Q: An arginine stands out on a strand of the target, beside a glutamate and a stretch of hydrophobic side chains. The protein is an endonuclease domain-containing protein from Francisella tularensis, possibly just one domain, and the design is a 68-residue minibinder.

Target: LNLDIYREKVIGNYIVDIYCDDLRLVIEIDGSSHDDKQEYESIRDLYLLGLDLKVLHIQDIDVKNNLDGVMRYLVDY

Starting binder: QNLENLSLSELYELAEEELSKVIKKFKIIKEKEKKGEKVSEKENEEFKEALSIFLKAIKIFIKKEKQQ

This is the structural model for those sequences.
Amino acid sequence: LNLDIYREKVIGNYIVDIYCDDLRLVIEIDGSSHDDKQEYESIRDLYLLGLDLKVLHIQDIDVKNNLDGVMRYLVDY
Amino acid sequence: QNLENLSLSELYELAEEELSKVIKKFKIIKEKEKKGEKVSEKENEEFKEALSIFLKAIKIFIKKEKQQ
């Protein structure tokens, strides 16, 4: 289990919650939503996608619902 | 440590358990940092380990599911 994992990694002008370099995967653990925050996340997600990084959003509610969403996201992509 | 030997249902349960740990540990660490409290090396290592196991379990789960 030798993944290089970083917390609060700087990528461009953004600081991401979690970054796994080996998988080129950004993980955002989202605890709330706000109209301004949703707009900034969309712009950031597009920027990260442009760098060929995959962005996975995990909400801090029911773990079982999060896992189902994660599996669908990764299988379809 | 040999996740390749686990069944699909065992991999799913492992991923669920480790994701729960990741979320819980991440929130504790973030709250400590917000308060200016120190996060121990052990807390950091446990978070990274849980996340590592979660990601590997998912990777193997997807690989096995595609083979069916």
């Amino acid at each position: 289990l030798n993944l290089d994992i970083y917390r609060e990694k700087v990528i461009g002008n953004y600081i991401v919650d979690i970054y796994c370099d080996d998988l080129r995967l950004v993980i955002e653990i989202d605890g709330s939503s706000h109209d301004d925050k949703q707009e900034y996340e969309s712009i950031r997600d597009l920027y990260l996608l442009g760098l060929d990084l995959k962005v996975l959003h995990i909400q801090d509610i029911d773990v079982k619902n999060n896992l189902d969403g994660v599996m669908r996201y990764l299988v379809d992509y | 440590q040999n996740l390749e030997n686990l069944s699909l249902s065992e991999l799913y349960e492992l991923a669920e358990e480790e994701l729960s740990k990741v979320i819980k540990k991440f929130k504790i660490i973030k709250e400590k940092e917000k308060k200016g409290e120190k996060v121990s090396e052990k807390e950091n290592e446990e978070f990274k380990e849980a996340l590592s196991i979660f990601l590997k379990a998912i990777k193997i789960f997807i690989k096995k599911e595609k083979q069916q």

How do they meet, and how is a mutant judged?

A: Two binder helices lie across the target's strands and helices, from that arginine, Arg7, to Leu67 and Met71. Every structure and outcome is computed rather than measured, with each effect reflecting how a model rates the predicted interface. Each mutant is compared with the parent, the best design so far.

Q: What does Phe47Asn do in the binder's second helix?

A: It ranks far worse. Phe47 rests against the target's Arg7 and Ile18, and with asparagine the binder cannot be placed reliably. A small polar group probably cannot replace the ring's broad surface.

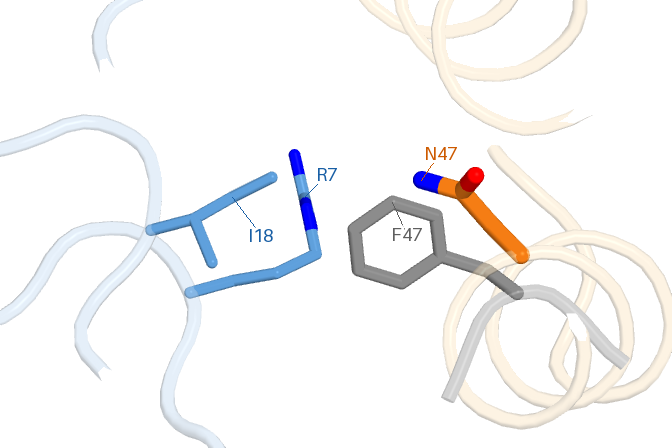
Phe47Asn, with the old side chain gray, the new one orange, and target Arg7 and Ile18 blue. Here and below, any dashes link polar atoms that lie close in one sampled model; some don't hold up in repeat predictions, and the text doesn't count them.

Q: And Glu33Lys, in the first helix?

A: Predicted affinity decreases. Glu33 forms a salt bridge with target Arg7 while lying near the like charge of Glu8. Lysine reverses this, pairing with Glu8 but bringing positive charge close to Arg7.

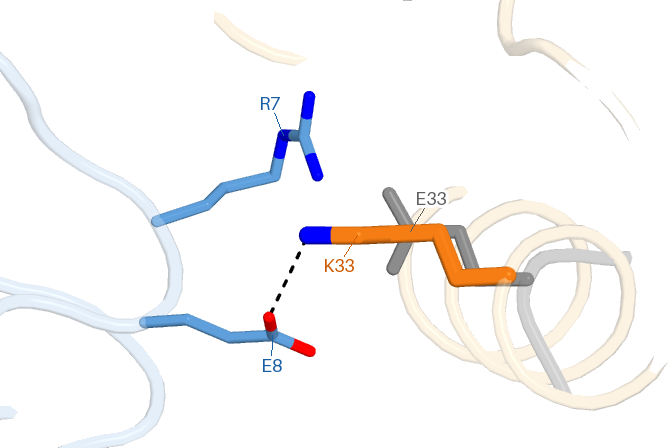
Glu33Lys beside target Arg7 and Glu8.

Q: How about Glu33Arg?

A: It also comes out behind in the prediction. Like lysine, arginine bridges to target Glu8 and sits near Arg7, which suggests that Arg7 is the more valuable partner for this position.

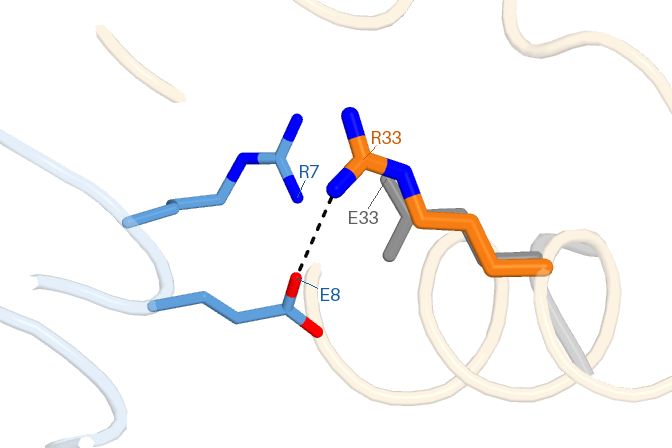
Glu33Arg with target Arg7 and Glu8.

Q: What happens with Ile29Asp, a turn earlier?

A: It is predicted to weaken binding. Binder Ile29 leans on target Arg7. Aspartate keeps that contact and adds a salt bridge, but binder Glu33 loses its own bridge to Arg7, and binder Phe26 leaves target Ile18. The two acids may compete for one arginine.

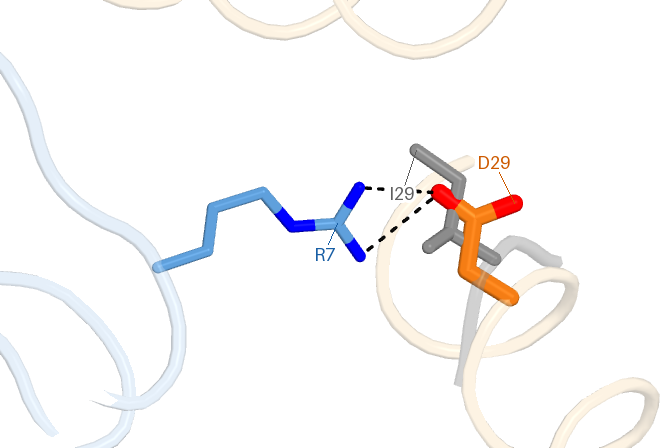
Ile29Asp next to target Arg7.

Q: How does Phe54Ile fare in the second helix?

A: It underperforms in silico. Phe54 only grazes target Leu67 and Val70, yet the mutant has no dependable docked arrangement. Such light contacts do not explain the result, though the ring may help support the binder's fold.

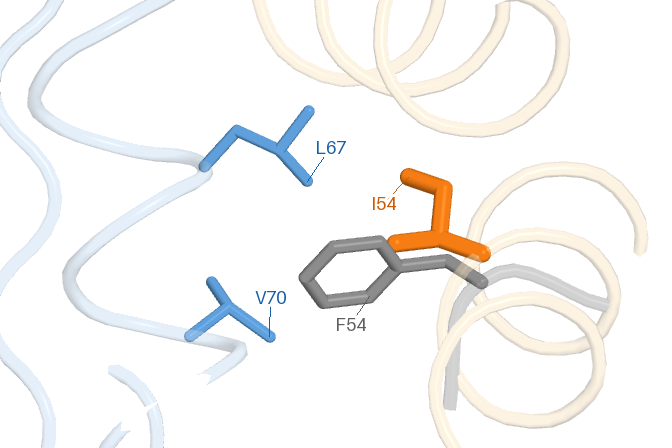
Phe54Ile near target Leu67 and Val70.

Q: And Asn44Phe, in the same helix?

A: This mutant ranks worse. Asn44 hydrogen-bonds to target Arg7, which a phenylalanine side chain cannot do. That loss is a plausible cause, but the mutant's placement is too uncertain to describe new contacts.

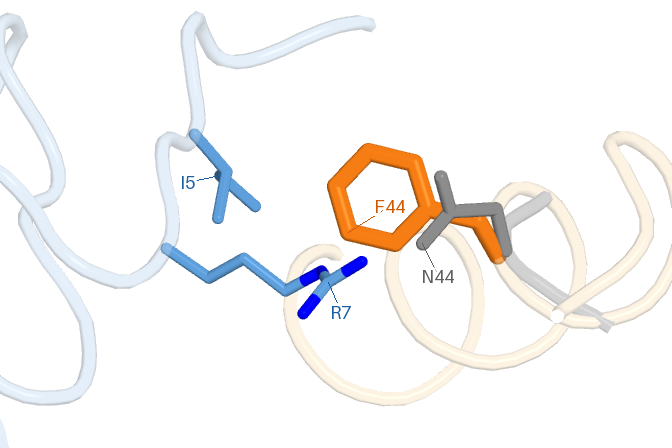
Asn44Phe with target Ile5 and Arg7.

Q: What about Leu19Phe, in the first helix?

A: Predicted affinity is about the same. Leu19 touches target Ile58, Val63 and Leu67, and the ring reaches Asn66 and Val70 as well. Other contacts shift both ways: binder Lys30 gains a salt bridge to target Glu8, for example, while binder Ala15 leaves Leu67.

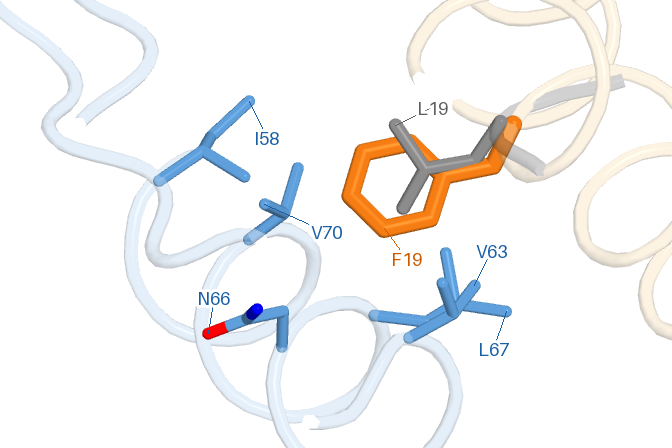
Leu19Phe among target Ile58, Val63, Asn66, Leu67 and Val70.

Q: Where does Ile29Val rank?

A: About level with the parent. Valine lies against target Arg7 as isoleucine does, so the extra carbon seems dispensable.

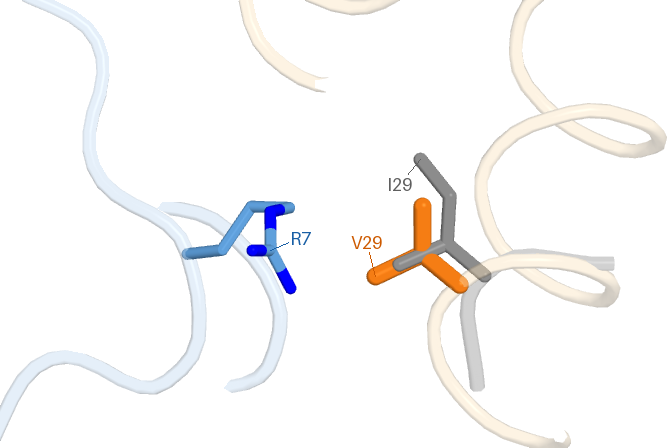
Ile29Val beside target Arg7.

Q: And Phe47Gln?

A: It comes out behind in the prediction. The ring that covers target Arg7 and Ile18 is gone, and no trustworthy complex emerges. Both amides tried here fall short, which points to a need for a large nonpolar surface.

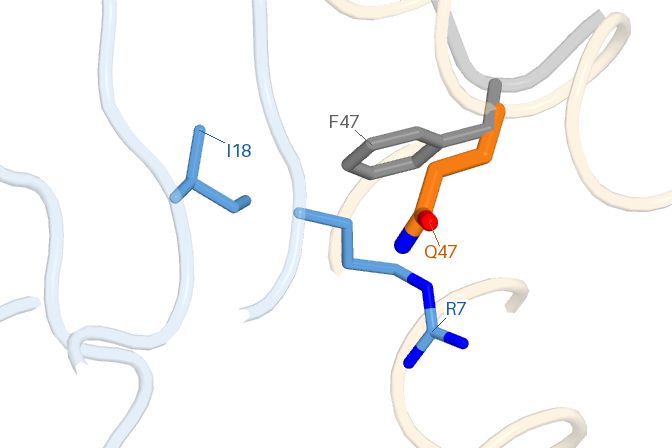
Phe47Gln with target Arg7 and Ile18.

Q: What does Leu19Gly do?

A: The ranking hardly moves. Leucine's contacts with target Ile58, Val63 and Leu67 shrink to a brush with Val63, while binder Ile23 picks up target Ile29. With both glycine and phenylalanine tolerated, position 19 apparently matters less than its contacts suggest.

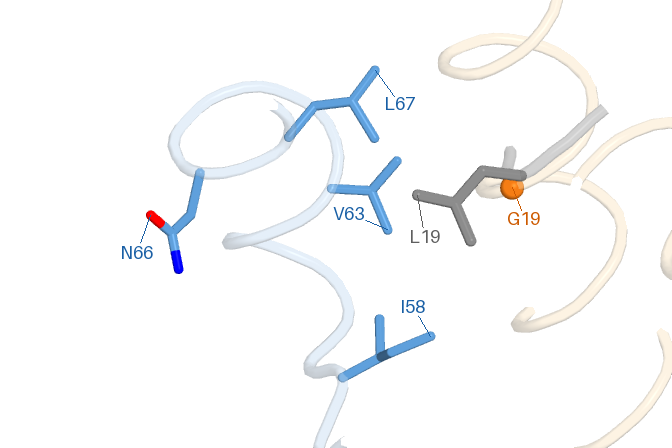
Leu19Gly near target Ile58, Val63, Asn66 and Leu67.

Q: How about Ser52Val, in the second helix?

A: It performs much like the parent in silico. Serine skims target Leu1, Leu3 and Ile5, and valine settles against Leu3 to no evident benefit. The starting design is still the parent.

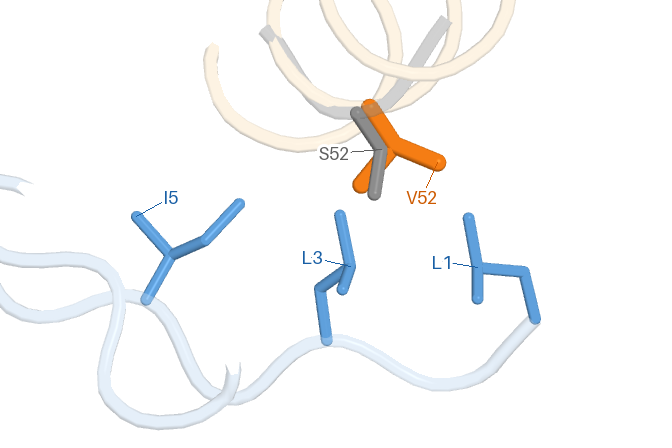
Ser52Val with target Leu1, Leu3 and Ile5.

Q: And Lys59Leu, farther along that helix?

A: It ranks far better and becomes the parent. Lysine has no lasting contact with the target, whereas leucine meets target Leu23. Binder Leu55 moves from Leu23 to target Ile27, binder Leu51 takes over from Phe26 on target Ile18, and binder Lys27 hydrogen-bonds to the backbone of target Asp60. The likely benefit is a longer hydrophobic face, matching a nonpolar part of the target.

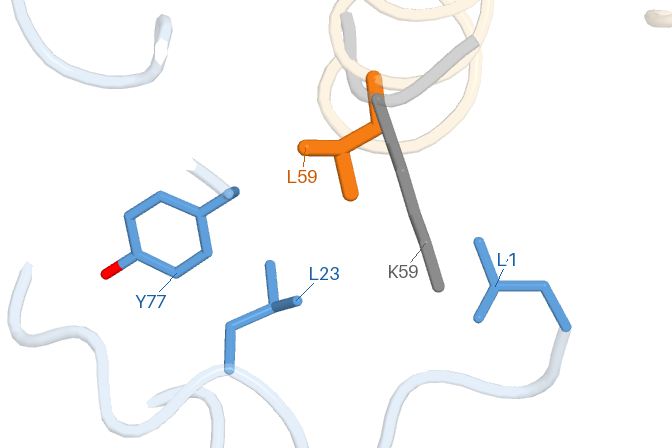
Lys59Leu with target Leu1, Leu23 and Tyr77.

Q: With Leu59 in place, what does Ile58Tyr do next door?

A: Predicted affinity decreases sharply. In this parent, binder Ile58 nestles against target Leu67, Val70 and Met71. Tyrosine contacts Met71 and Leu74 and hydrogen-bonds to the backbone of Leu74 and Val75. Binder Leu55 shifts, and binder Lys27 and Lys48 lose hydrogen bonds to the target's backbone. The larger, more polar residue seems to unsettle the fit more than its new bonds can repay.

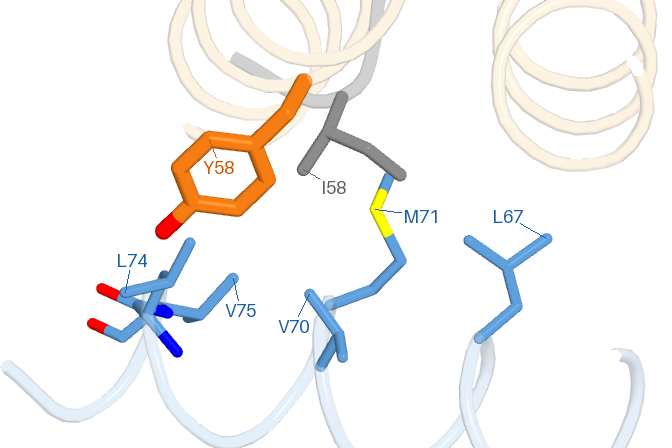
Ile58Tyr among target Leu67, Val70, Met71, Leu74 and Val75.

Q: What about Leu51Phe, in the middle of the second helix?

A: It underperforms in silico. Both side chains touch target Ile5, Ile18 and Ile27. However, binder Leu55 trades target Ile27 for Cys20, and binder Lys48 loses its hydrogen bond to the Ile5 backbone. The ring may be too bulky to sit well against these strands.

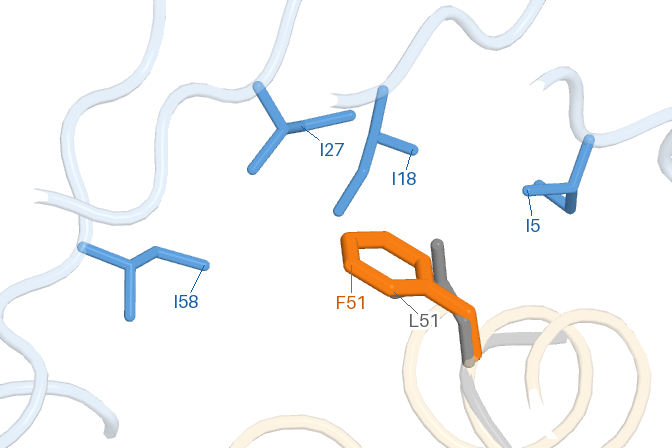
Leu51Phe with target Ile5, Ile18, Ile27 and Ile58.

Q: And Glu31Ala, in the first helix?

A: The prediction is essentially unchanged. Neither side chain makes a persistent contact with the target, which fits that result.

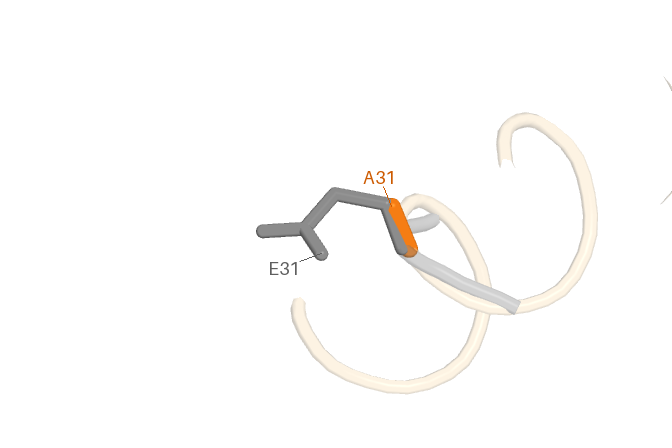
Glu31Ala, with no target residue near enough to draw.

Q: How does Ile29Leu compare?

A: It ranks about the same. Leucine keeps the contact with target Arg7, and some contacts elsewhere rearrange to no net effect. Isoleucine, valine and leucine all appear to serve here.

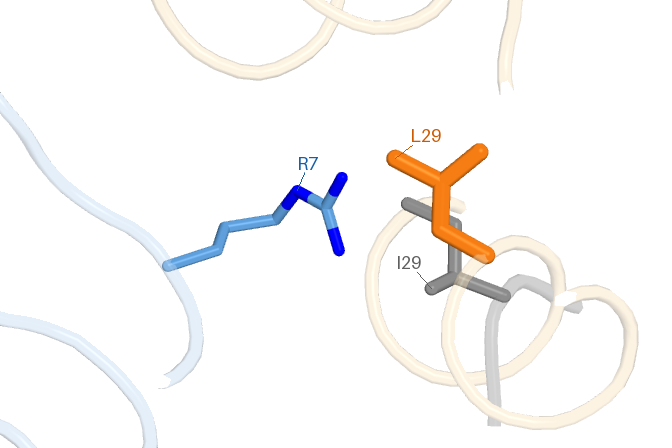
Ile29Leu alongside target Arg7.

Q: What happens with Leu51Val?

A: It is predicted to strengthen binding, and this mutant becomes the parent. Valine keeps target Ile5 and Ile18 but gives up Ile27. Binder Leu55 gains target Cys20 and binder Lys48 loses its bond to the Ile5 backbone, but both also happen with phenylalanine, so neither explains the gain alone. Here Leu55 stays on Ile27, and perhaps the smaller residue lets the helix sit more comfortably.

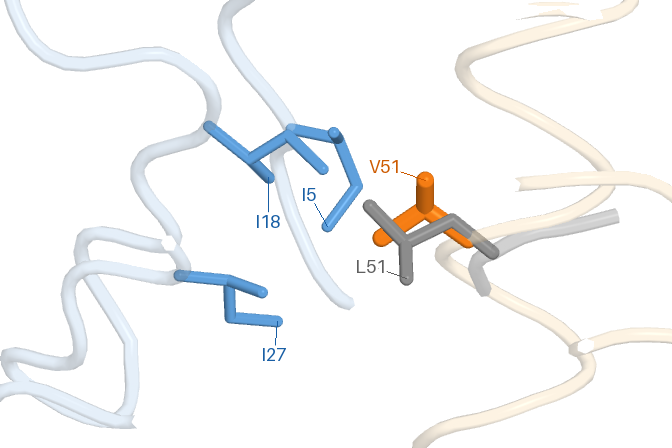
Leu51Val with target Ile5, Ile18 and Ile27.

Q: And Lys56Arg, also in the second helix?

A: Predicted affinity holds roughly steady, so the substitution is not kept. Both residues lie along target Leu1 and Leu3 and hydrogen-bond to the Leu1 backbone.

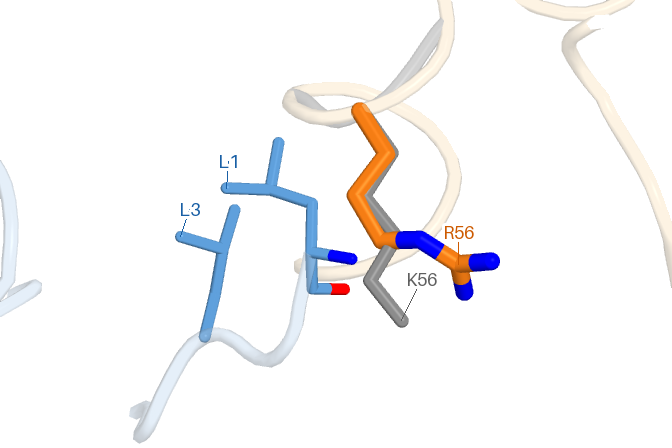
Lys56Arg beside target Leu1 and Leu3.

Q: Which design is best overall?

A: The one carrying Lys59Leu and Leu51Val. It ranks far better than the start, and its interface is predicted with confidence.

Final binder: QNLENLSLSELYELAEEELSKVIKKFKIIKEKEKKGEKVSEKENEEFKEAVSIFLKAILIFIKKEKQQ

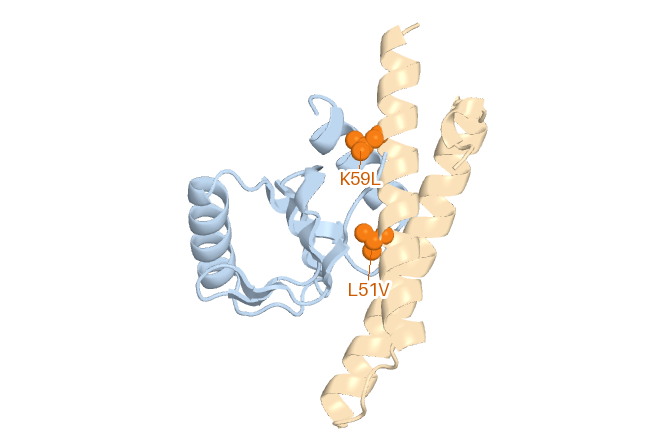
The final complex, with the target pale blue, the binder pale orange, and the substituted Val51 and Leu59 side chains as orange spheres.

Q: So what does this target want from a binder?

A: The predictions favor a well-fitted hydrophobic face on the second helix. That means phenylalanine at binder position 47 over target Arg7 and Ile18, a compact valine at 51 against target Ile5 and Ile18, and leucine at 59 reaching target Leu23. They also favor keeping binder Ile58 against target Leu67, Val70 and Met71, and binder Phe54, which in the final design rests on target Ile58 and Val70.

Around Arg7, the preferred binder residues are glutamate at 33, hydrogen-bonding asparagine at 44 and an aliphatic side chain at 29. Positions 19, 31, 52 and 56 tolerate the substitutions tried. The predictions disfavor polar amides at 47, positive charge at 33, aspartate at 29, isoleucine at 54, and bulky aromatic rings at 44, 51 or 58.